Mutating a nanobody against guanylate kinase

The target was guanylate kinase from an Acidobacteriota bacterium.

Target sequence: MSIVYIISAPSGSGKSTLVNELRKLVPQLEFSISYTTRPVRGSEQNGREYFFVPRAEFDDMVRKGQFLEYAEVFGNCYGTAQQILDKAQNEGNDLLLDIDVQGAEQIKKKLPEAVSIFVLPPDREKL

Starting nanobody, numbered sequentially along the chain: DVQLQASGGGSVQAGGSLRLSCVASQNVPPPITMGWYRQVPGSQRERVALIILDIIDYAGSVEGRFTISRDNAKNSIYLQMNNLKPEDSAVYYCRALSSRVYWGQGTQVTVSS

Predicted complex (target, then binder):
Amino acid sequence: MSIVYIISAPSGSGKSTLVNELRKLVPQLEFSISYTTRPVRGSEQNGREYFFVPRAEFDDMVRKGQFLEYAEVFGNCYGTAQQILDKAQNEGNDLLLDIDVQGAEQIKKKLPEAVSIFVLPPDREKL
Amino acid sequence: DVQLQASGGGSVQAGGSLRLSCVASQNVPPPITMGWYRQVPGSQRERVALIILDIIDYAGSVEGRFTISRDNAKNSIYLQMNNLKPEDSAVYYCRALSSRVYWGQGTQVTVSS
């Protein structure tokens, strides 16, 4: 039986560092790469930070029910594909979701047993 | 080879207490998550209590009655179960997430009316 972990944090709280360390410590942990309609920025690569897709493709996935959760934020869409949950469950691996609070609320309604991890900002002595 | 050893189950009257123990062998890499699930025959295993890094998470049905704790020196966790109810009767399984998911063998808890 797979546990779904939802990591939520304010910007600048060290969430990406924690996520990277968890993925190193638990190589079999499934990590969900979100889909987005926003353009690639800087050195981002498709399939690394996000799956970058056109709006029409995203909307088609919504219509086909292929998202576990999705939201529109500042004119761009973000979503978590249902298939990563199915994969984790089929392989008996835990799943880590790095999503915003809107997505987290949707997931908790569909999966009440998902475990929320709230990353709090450190004491401000981080530099 | 036994990787997680669970113990402490038994029979008790409603309102009683039990303490479960789970010891991870040295062959289990240091776990990120350890905790307890329980299962009634014919149902899915349900979460009881987890320790995720330093965060403790309880199922709503046991919060305030059960306390999970960890002894890192002994690579062990414990579940203190107070004010037990008949609906707490189940097989209790210890679970760890380290390099992969590990499950212990179950220990039966039976609470009679």
């Amino acid at each position: 039986m797979s546990i779904v972990y939802i990591i939520s944090a304010p910007s600048g709280s060290g969430k990406s560092t924690l996520v990277n360390e968890l993925r190193k410590l638990v190589p079999q942990l499934e990590f969900s790469i979100s889909y987005t309609t926003r353009p690639v920025r800087g050195s981002e690569q498709n399939g690394r930070e996000y799956f970058f897709v056109p709006r029409a493709e995203f909307d088609d996935m919504v219509r086909k029910g292929q998202f576990l959760e999705y939201a529109e934020v500042f004119g761009n869409c973000y979503g978590t594909a249902q298939q990563i949950l199915d994969k984790a469950q089929n392989e008996g691996n835990d799943l880590l979701l790095d999503i915003d609070v809107q997505g987290a609320e949707q997931i908790k309604k569909k999966l009440p047993e998902a475990v929320s991890i709230f990353v709090l900002p450190p004491d401000r002595e981080k530099l | 080879d036994v990787q997680l050893q669970a113990s402490g189950g038994g029979s008790v009257q409603a309102g009683g207490s039990l303490r479960l123990s789970c010891v991870a062998s040295q062959n289990v890499p240091p776990p990120i998550t350890m905790g307890w699930y329980r299962q009634v025959p014919g149902s899915q295993r349900e979460r009881v209590a987890l320790i995720i890094l330093d965060i403790i998470d309880y199922a709503g049905s046991v919060e305030g009655r059960f306390t999970i704790s960890r002894d890192n020196a002994k690579n062990s966790i414990y579940l203190q179960m107070n004010n037990l109810k008949p609906e707490d009767s189940a097989v209790y399984y210890c679970r760890a997430l380290s390099s992969r998911v590990y499950w212990g063998q179950g220990t039966q808890v039976t609470v009679s009316s």

All structures and binding outcomes described here were computed, and none was measured.

1. With I32V/I52F/V101I, predicted binding was stronger than for the starting nanobody. In CDR1, Val32 kept the contact Ile32 had made with target Leu25 and added Leu22 and Val26. In CDR2, Phe52 still lay against target Tyr5 and Ile117 but traded Val115 for Leu22. Position 101 in CDR3 stayed marginal, while binder Thr33 lost its hydrogen bond to target Tyr5 and binder Arg95 left target Ile3. Better coverage of the hydrophobic helix face may explain the gain, though no single mutation can be credited. This became the working design.

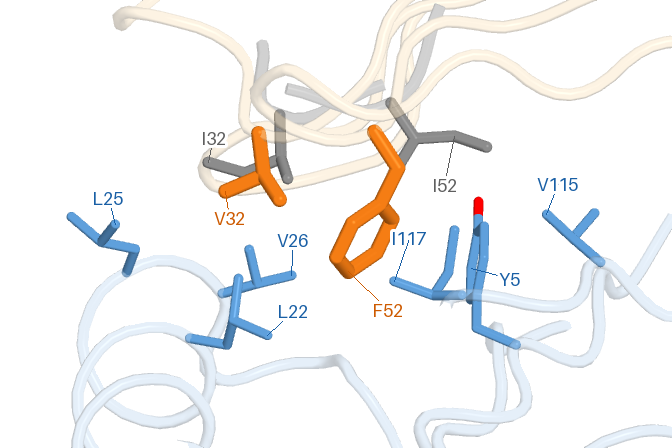
I52F and I32V near target Tyr5, Leu22, Leu25, Val26, Val115 and Ile117, with old side chains gray, new ones orange and target residues blue. Dashes in these pictures mark polar contacts in a single prediction; a bond that most other predictions lack is treated as absent in the text.

2. V28I/T33S, both in CDR1, outperformed the working design in silico. Position 28 had no stable contact with either side chain, and Ser33, like Thr33, only grazed target Tyr5. Binder Arg95 regained its packing against target Ile3, so the benefit may have been indirect. Both mutations were carried forward.

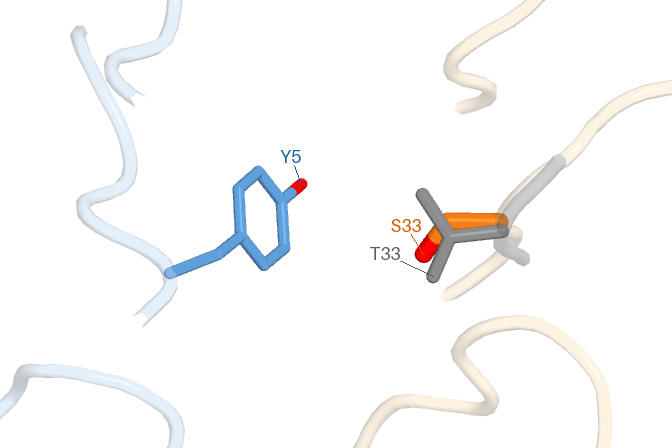
T33S beside target Tyr5.

3. P29L/S99D was predicted to be neutral. Position 29 in CDR1 remained off the interface, and in CDR3, Asp99 brushed only target Pro27, where serine had also brushed Leu25 and Val26. Binder Ile101 gained packing and a backbone hydrogen bond with target Gln28, but binder Val32 and Leu97 lost target Leu25 and Tyr5, respectively. These shifts may have cancelled out, and the working design was unchanged.

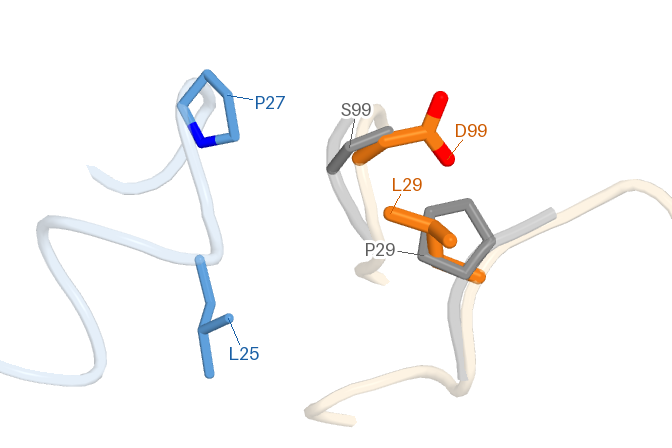
S99D and P29L, with target Leu25 and Pro27.

4. After P31I/S98K, computed binding went down. Neither proline nor isoleucine at CDR1 position 31 held a contact, and Lys98 in CDR3 skimmed target Leu25 and Val26 just as serine had. The contacts did not explain the decline. The pair was dropped.

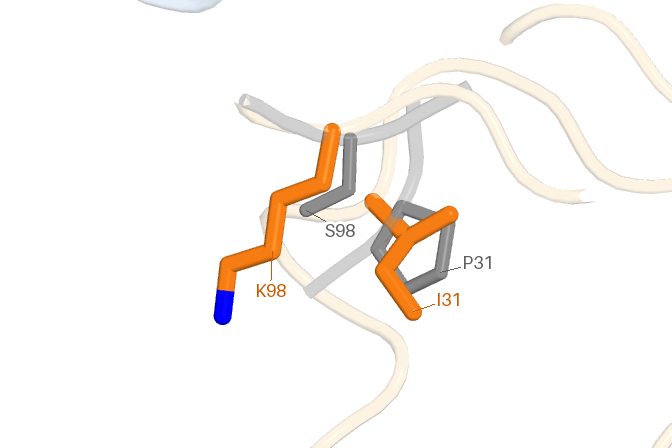
S98K and P31I, with no target residue close enough to draw.

5. P30N/I56P was predicted to bind better. Neither site, in CDR1 and CDR2 respectively, had a steady target contact before or after. Elsewhere, binder Ser33 now packed against and hydrogen-bonded to target Tyr5, and framework Arg45 reached target Met1, although binder Val32 left target Leu25 and binder Phe52 left target Leu22. Proline restricts the backbone, so removing one and adding another may have changed how the loops sat. This became the working design.

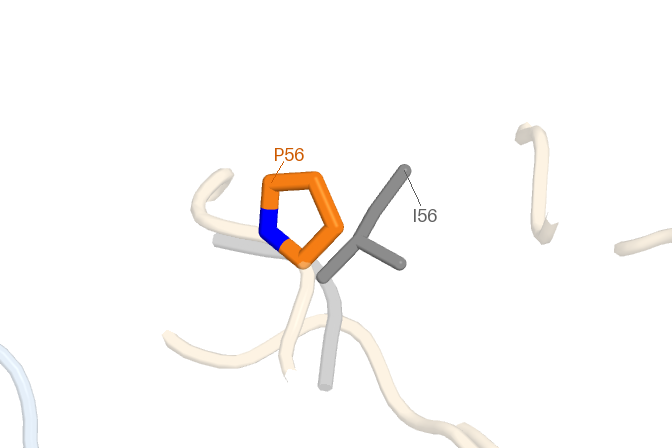
I56P, with no target residue near enough to be shown.

6. L97E/R100N, both in CDR3, sent computed binding sharply down. Leu97 had packed against target Tyr5 and Val26. Glu97 hydrogen-bonded to Tyr5 but pressed against target Asp94, probably an unfavorable meeting of negative charges. Position 100 remained barely in touch with target Gln28. Binder Arg95 exchanged its hydrogen bond to the target Met1 backbone for one to Tyr5, and binder Ile101 lost its bond to target Gln28 and its packing on Asn93. Neither mutation was kept.

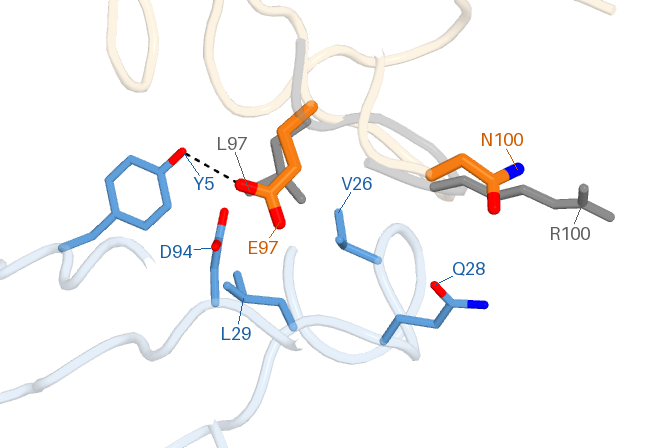
L97E and R100N, with target Tyr5, Val26, Gln28, Leu29 and Asp94.

7. S33R/L97I was predicted to be strongly deleterious and was rejected. No reliable complex emerged, so the new contacts were unknown. Binder Ser33 and Leu97 had both rested on target Tyr5. Arginine may have been too long for the serine's place, and isoleucine, which branches nearer the backbone, may not have fitted as leucine did.

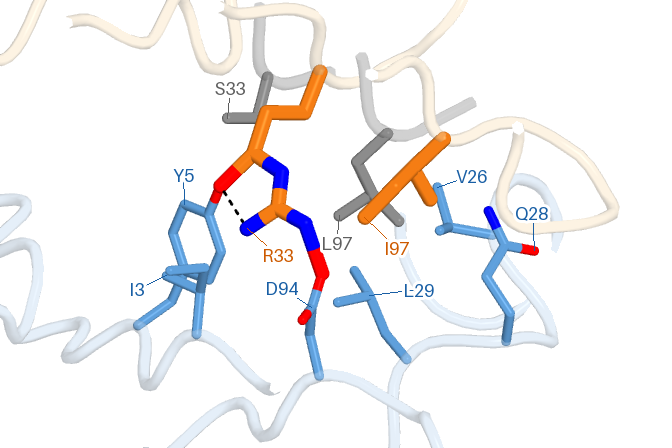
S33R and L97I, with target Ile3, Tyr5, Val26, Gln28, Leu29 and Asp94.

8. For F52N/S98T, predicted binding was much weaker, and the nanobody could not be placed with confidence. In the working design, Phe52 covered target Tyr5, Ile7, Val115 and Ile117, a largely hydrophobic surface of β-strands, whereas binder Ser98 hardly met the target. Putting a small polar amide on that surface was the likelier cause, though it was not tested alone. The pair was discarded.

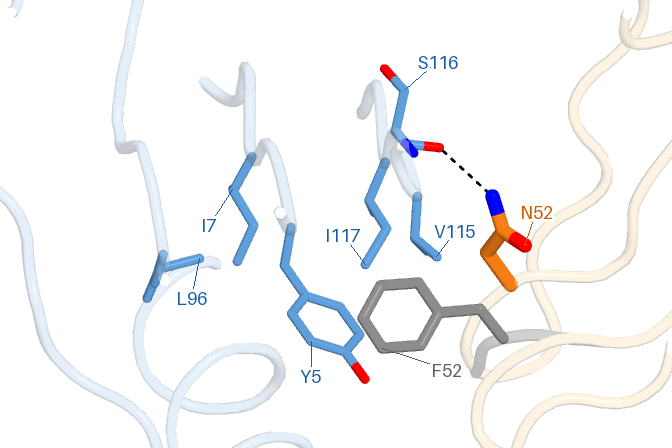
F52N, with target Tyr5, Ile7, Leu96, Val115 and Ile117.

9. S33A/R95L/S98G underperformed badly in silico and gave no trustworthy pose. Alanine lacked the hydroxyl with which binder Ser33 could bond to target Tyr5. Arg95 in CDR3 had formed a salt bridge with target Asp94, bonded to the Met1 backbone and packed on Ile3, and leucine could supply neither polar interaction. Glycine may also have loosened CDR3. The causes could not be separated, and the working design stood.

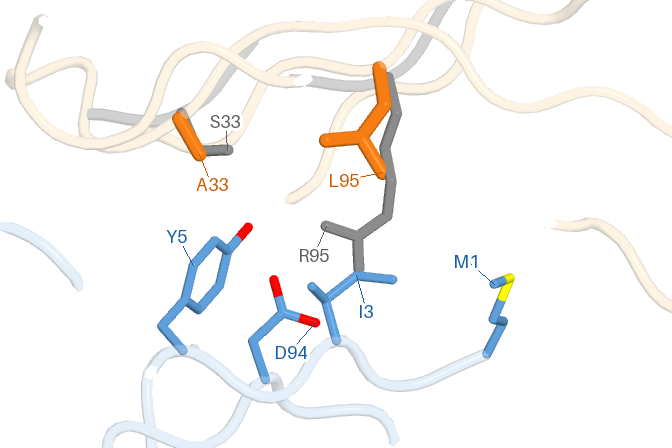
R95L and S33A laid onto the earlier design's pose, with target Met1, Ile3, Tyr5 and Asp94.

10. F52V/L97M was predicted to bind far worse. The smaller Val52 retained target Tyr5, Val115 and Ile117 but no longer reached Ile7. Met97 kept target Val26 but moved from Tyr5 to Gln28, Leu29 and Asp94. Binder Val32 also lost target Leu22, and framework Arg47 loosened its hold on target Pro112 and Glu113. Both mutations preserved hydrophobicity, which suggested that size and shape mattered too. Neither was retained.

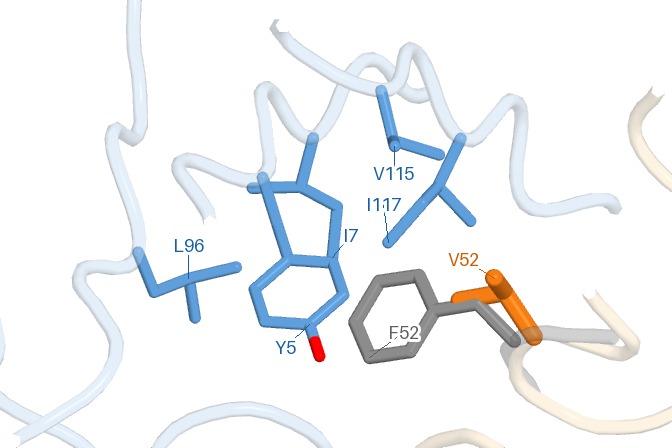
F52V, with target Tyr5, Ile7, Leu96, Val115 and Ile117.

11. With F52E/L97H/S99F, computed binding dropped steeply and no dependable binding mode was found. Binder Ser99 had been peripheral, but Phe52 and Leu97 had both packed on target Tyr5 and its hydrophobic neighbors. Burying a carboxylate and a polar imidazole there would be expected to be costly. The design was set aside.

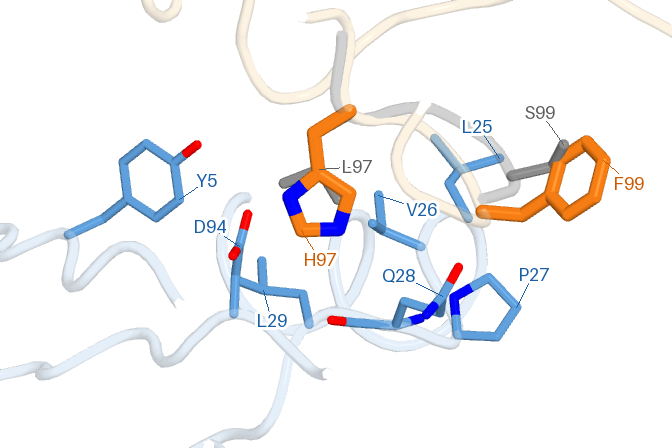
L97H and S99F laid onto the earlier design's pose, with target Tyr5, Leu25, Val26, Pro27, Gln28 and Asp94.

12. L53H/S99Q was predicted to be deleterious. Leu53 in CDR2 had bridged the target's helical Leu18 and Leu22 and its strand residue Ile117. His53 kept only Leu18, and neighboring Phe52 lost target Ile7. Binder Gln99 made only glancing contacts, like the serine before it, so lost hydrophobic packing seemed the more plausible cause. The mutations were not adopted.

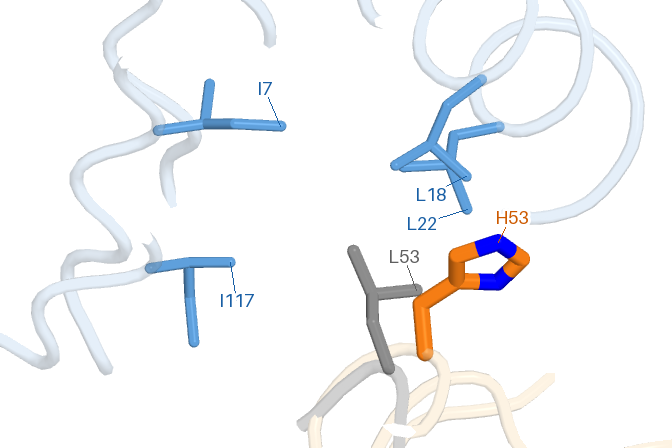
L53H, with target Ile7, Leu18, Leu22 and Ile117.

13. L97F/S99Q greatly underperformed the working design in silico and was dropped. Phe97 gave up leucine's contacts with target Tyr5 and Val26 for Gln28, Leu29, Asn93 and Asp94, a more polar setting, while Gln99 only brushed target Gln28. Binder Val32, Ser33 and Arg45 lost packing on target Leu22, Tyr5 and Met1, respectively. Since S99Q had also appeared in design 12 with a smaller predicted loss, the bulky ring was the main suspect.

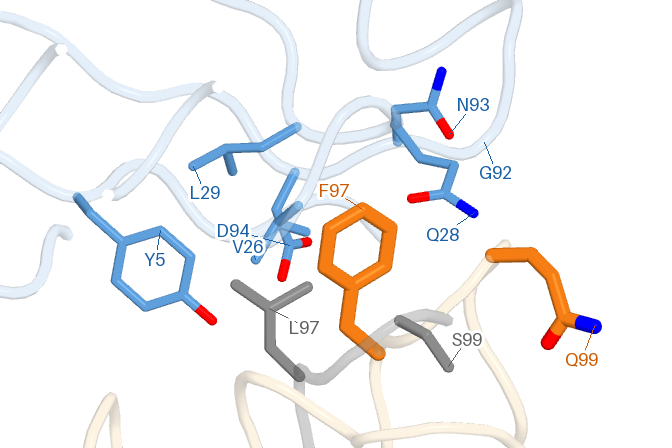
L97F and S99Q, with target Tyr5, Val26, Gln28, Leu29, Asn93 and Asp94.

14. S33T/D57G/S98V made predicted binding much weaker. Thr33 preserved serine's hydrogen bond and packing with target Tyr5, and position 98 stayed marginal. In CDR2, Gly57 lost the contact Asp57 had made with target Val115. Binder Leu97 gained target Gln28, Leu29 and Asp94, but framework Arg47 lost hydrogen bonds to the backbone of target Pro112 and Glu113, along with packing on Glu113. That edge of the interface may have been weakened, though the responsible mutation was unclear. The working design was kept.

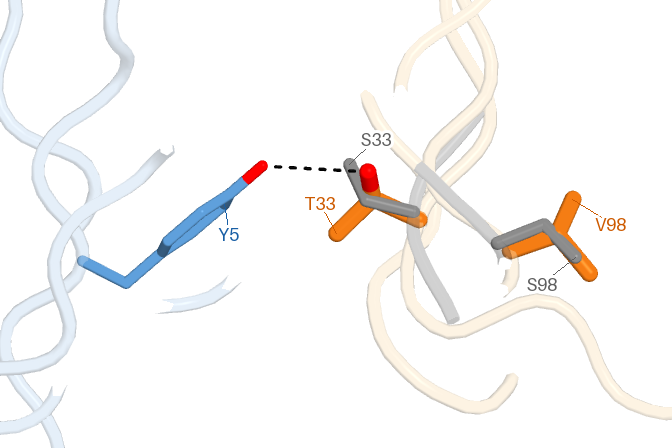
S33T and S98V, with target Tyr5.

15. After R95F/S98T, computed binding fell a long way, with no credible pose. Phenylalanine might have packed on target Ile3 as arginine had, but its side chain could neither pair with Asp94 nor bond to the Met1 backbone. Together with design 9, this suggested a need for binder Arg95's charge and hydrogen bonding, although position 98 changed in both. The pair was rejected.

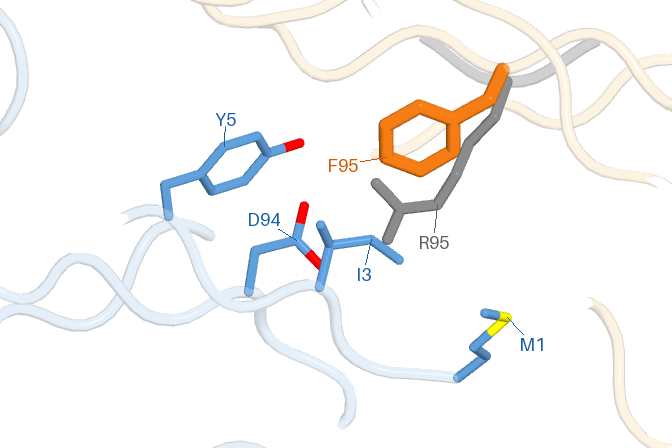
R95F laid onto the earlier design's pose, with target Met1, Ile3, Tyr5 and Asp94.

16. R100W/I101F was predicted to bind worse and was not carried forward. Trp100, like arginine, scarcely touched target Gln28. Ile101 had packed on target Gln28 and Asn93 and made a backbone hydrogen bond to Gln28, whereas Phe101 merely grazed Gln28 and Gly92. Binder Ser99 picked up a backbone bond to that glutamine, but binder Arg95 lost target Met1 and Ile3. The large rings may have shifted CDR3.

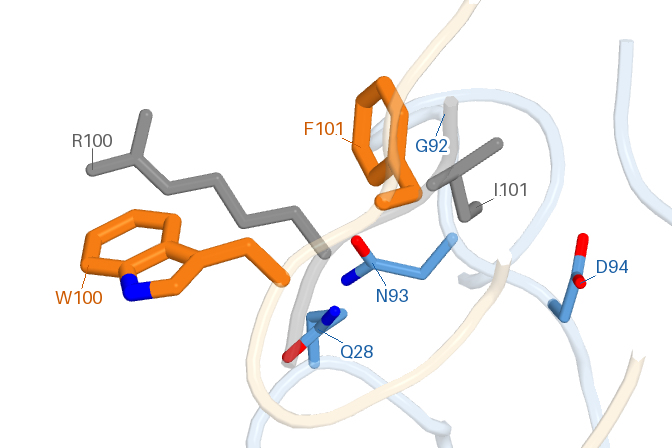
I101F and R100W, with target Gln28, Gly92, Asn93 and Asp94.

17. L50V/F52M, both in CDR2, left computed binding about level. Val50 packed on target Val115 as leucine had. Met52 held target Tyr5 and Ile117 while giving up Ile7 and Val115. A long, flexible hydrophobic side chain could apparently stand in for the ring, at least alongside Val50. The working design did not change.

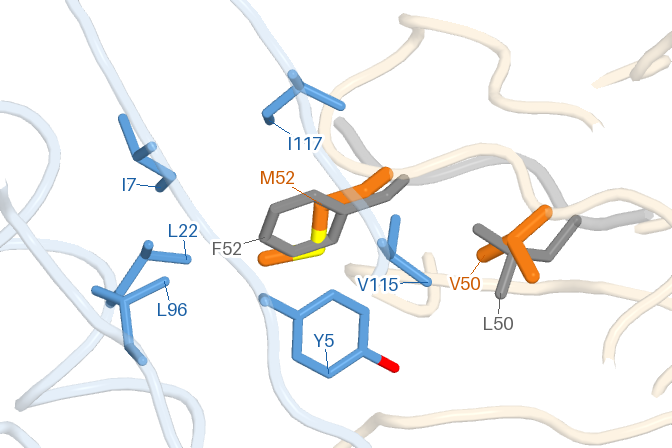
F52M and L50V, with target Tyr5, Ile7, Leu22, Val115 and Ile117.

18. I55V/D57N/L97Y was predicted to be highly deleterious. In CDR2, Val55 and Asn57 kept their predecessors' contacts with target Ile117 and Val115, respectively. Tyr97 retained target Val26 but swapped Tyr5 for Asp94. Binder Asn30 gained target Leu25, and binder Tyr37 lost target Met1. Framework Arg47 moved away from the like-charged target Lys108 and onto Val115, losing its bond to the Pro112 backbone. Displacement of position 97 from target Tyr5, as in designs 10 and 13, was a plausible cause. These mutations were discarded.

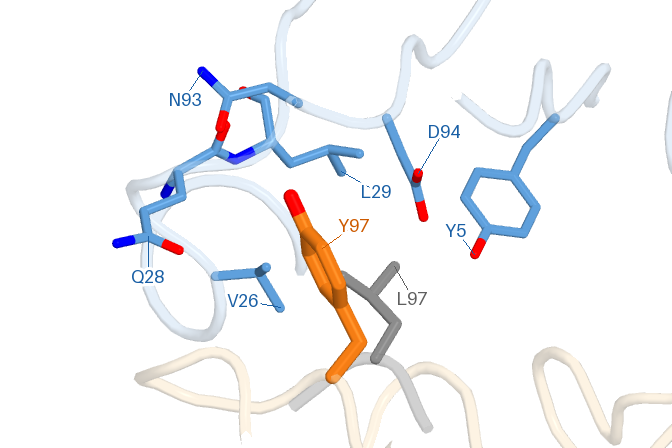
L97Y, with target Tyr5, Val26, Gln28, Leu29, Asn93 and Asp94.

The best design overall was design 5, which carried V28I/P30N/I32V/T33S/I52F/I56P/V101I. It was predicted to bind far better than the starting nanobody, with a confidently modelled interface.

Final sequence: DVQLQASGGGSVQAGGSLRLSCVASQNIPNPVSMGWYRQVPGSQRERVALIFLDIPDYAGSVEGRFTISRDNAKNSIYLQMNNLKPEDSAVYYCRALSSRIYWGQGTQVTVSS

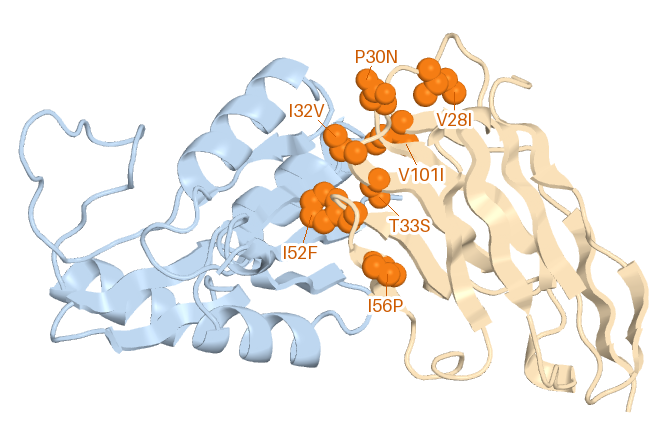
The final complex, with the target pale blue, the binder pale orange and side chains that differ from the start as orange spheres.

Because mutations were always made in groups, the preferences of single positions are inferred. The predictions favored hydrophobic coverage of the target's strand residues Tyr5, Ile7, Val115 and Ile117 and the adjoining Leu18, Leu22 and Val26. On the binder, that meant phenylalanine or perhaps methionine at 52, leucine at 53 and 97, and valine at 32, supported by Leu50, Ile55 and Asp57. Around this core they favored a small hydroxyl side chain at binder position 33 for target Tyr5, Arg95 for target Asp94 and Met1, and Ile101 for target Gln28 and Asn93. Framework Tyr37, Arg45 and Trp103 covered target Met1, while Arg47 held the target backbone at Pro112 and Glu113.

The predictions disfavored designs with small or polar residues at binder position 52, histidine at 53, uncharged replacements for Arg95, or aromatic rings at both 100 and 101. Every design that replaced Leu97 was predicted to bind far worse, whether it brought a negative charge near target Asp94 or simply a different hydrophobic shape.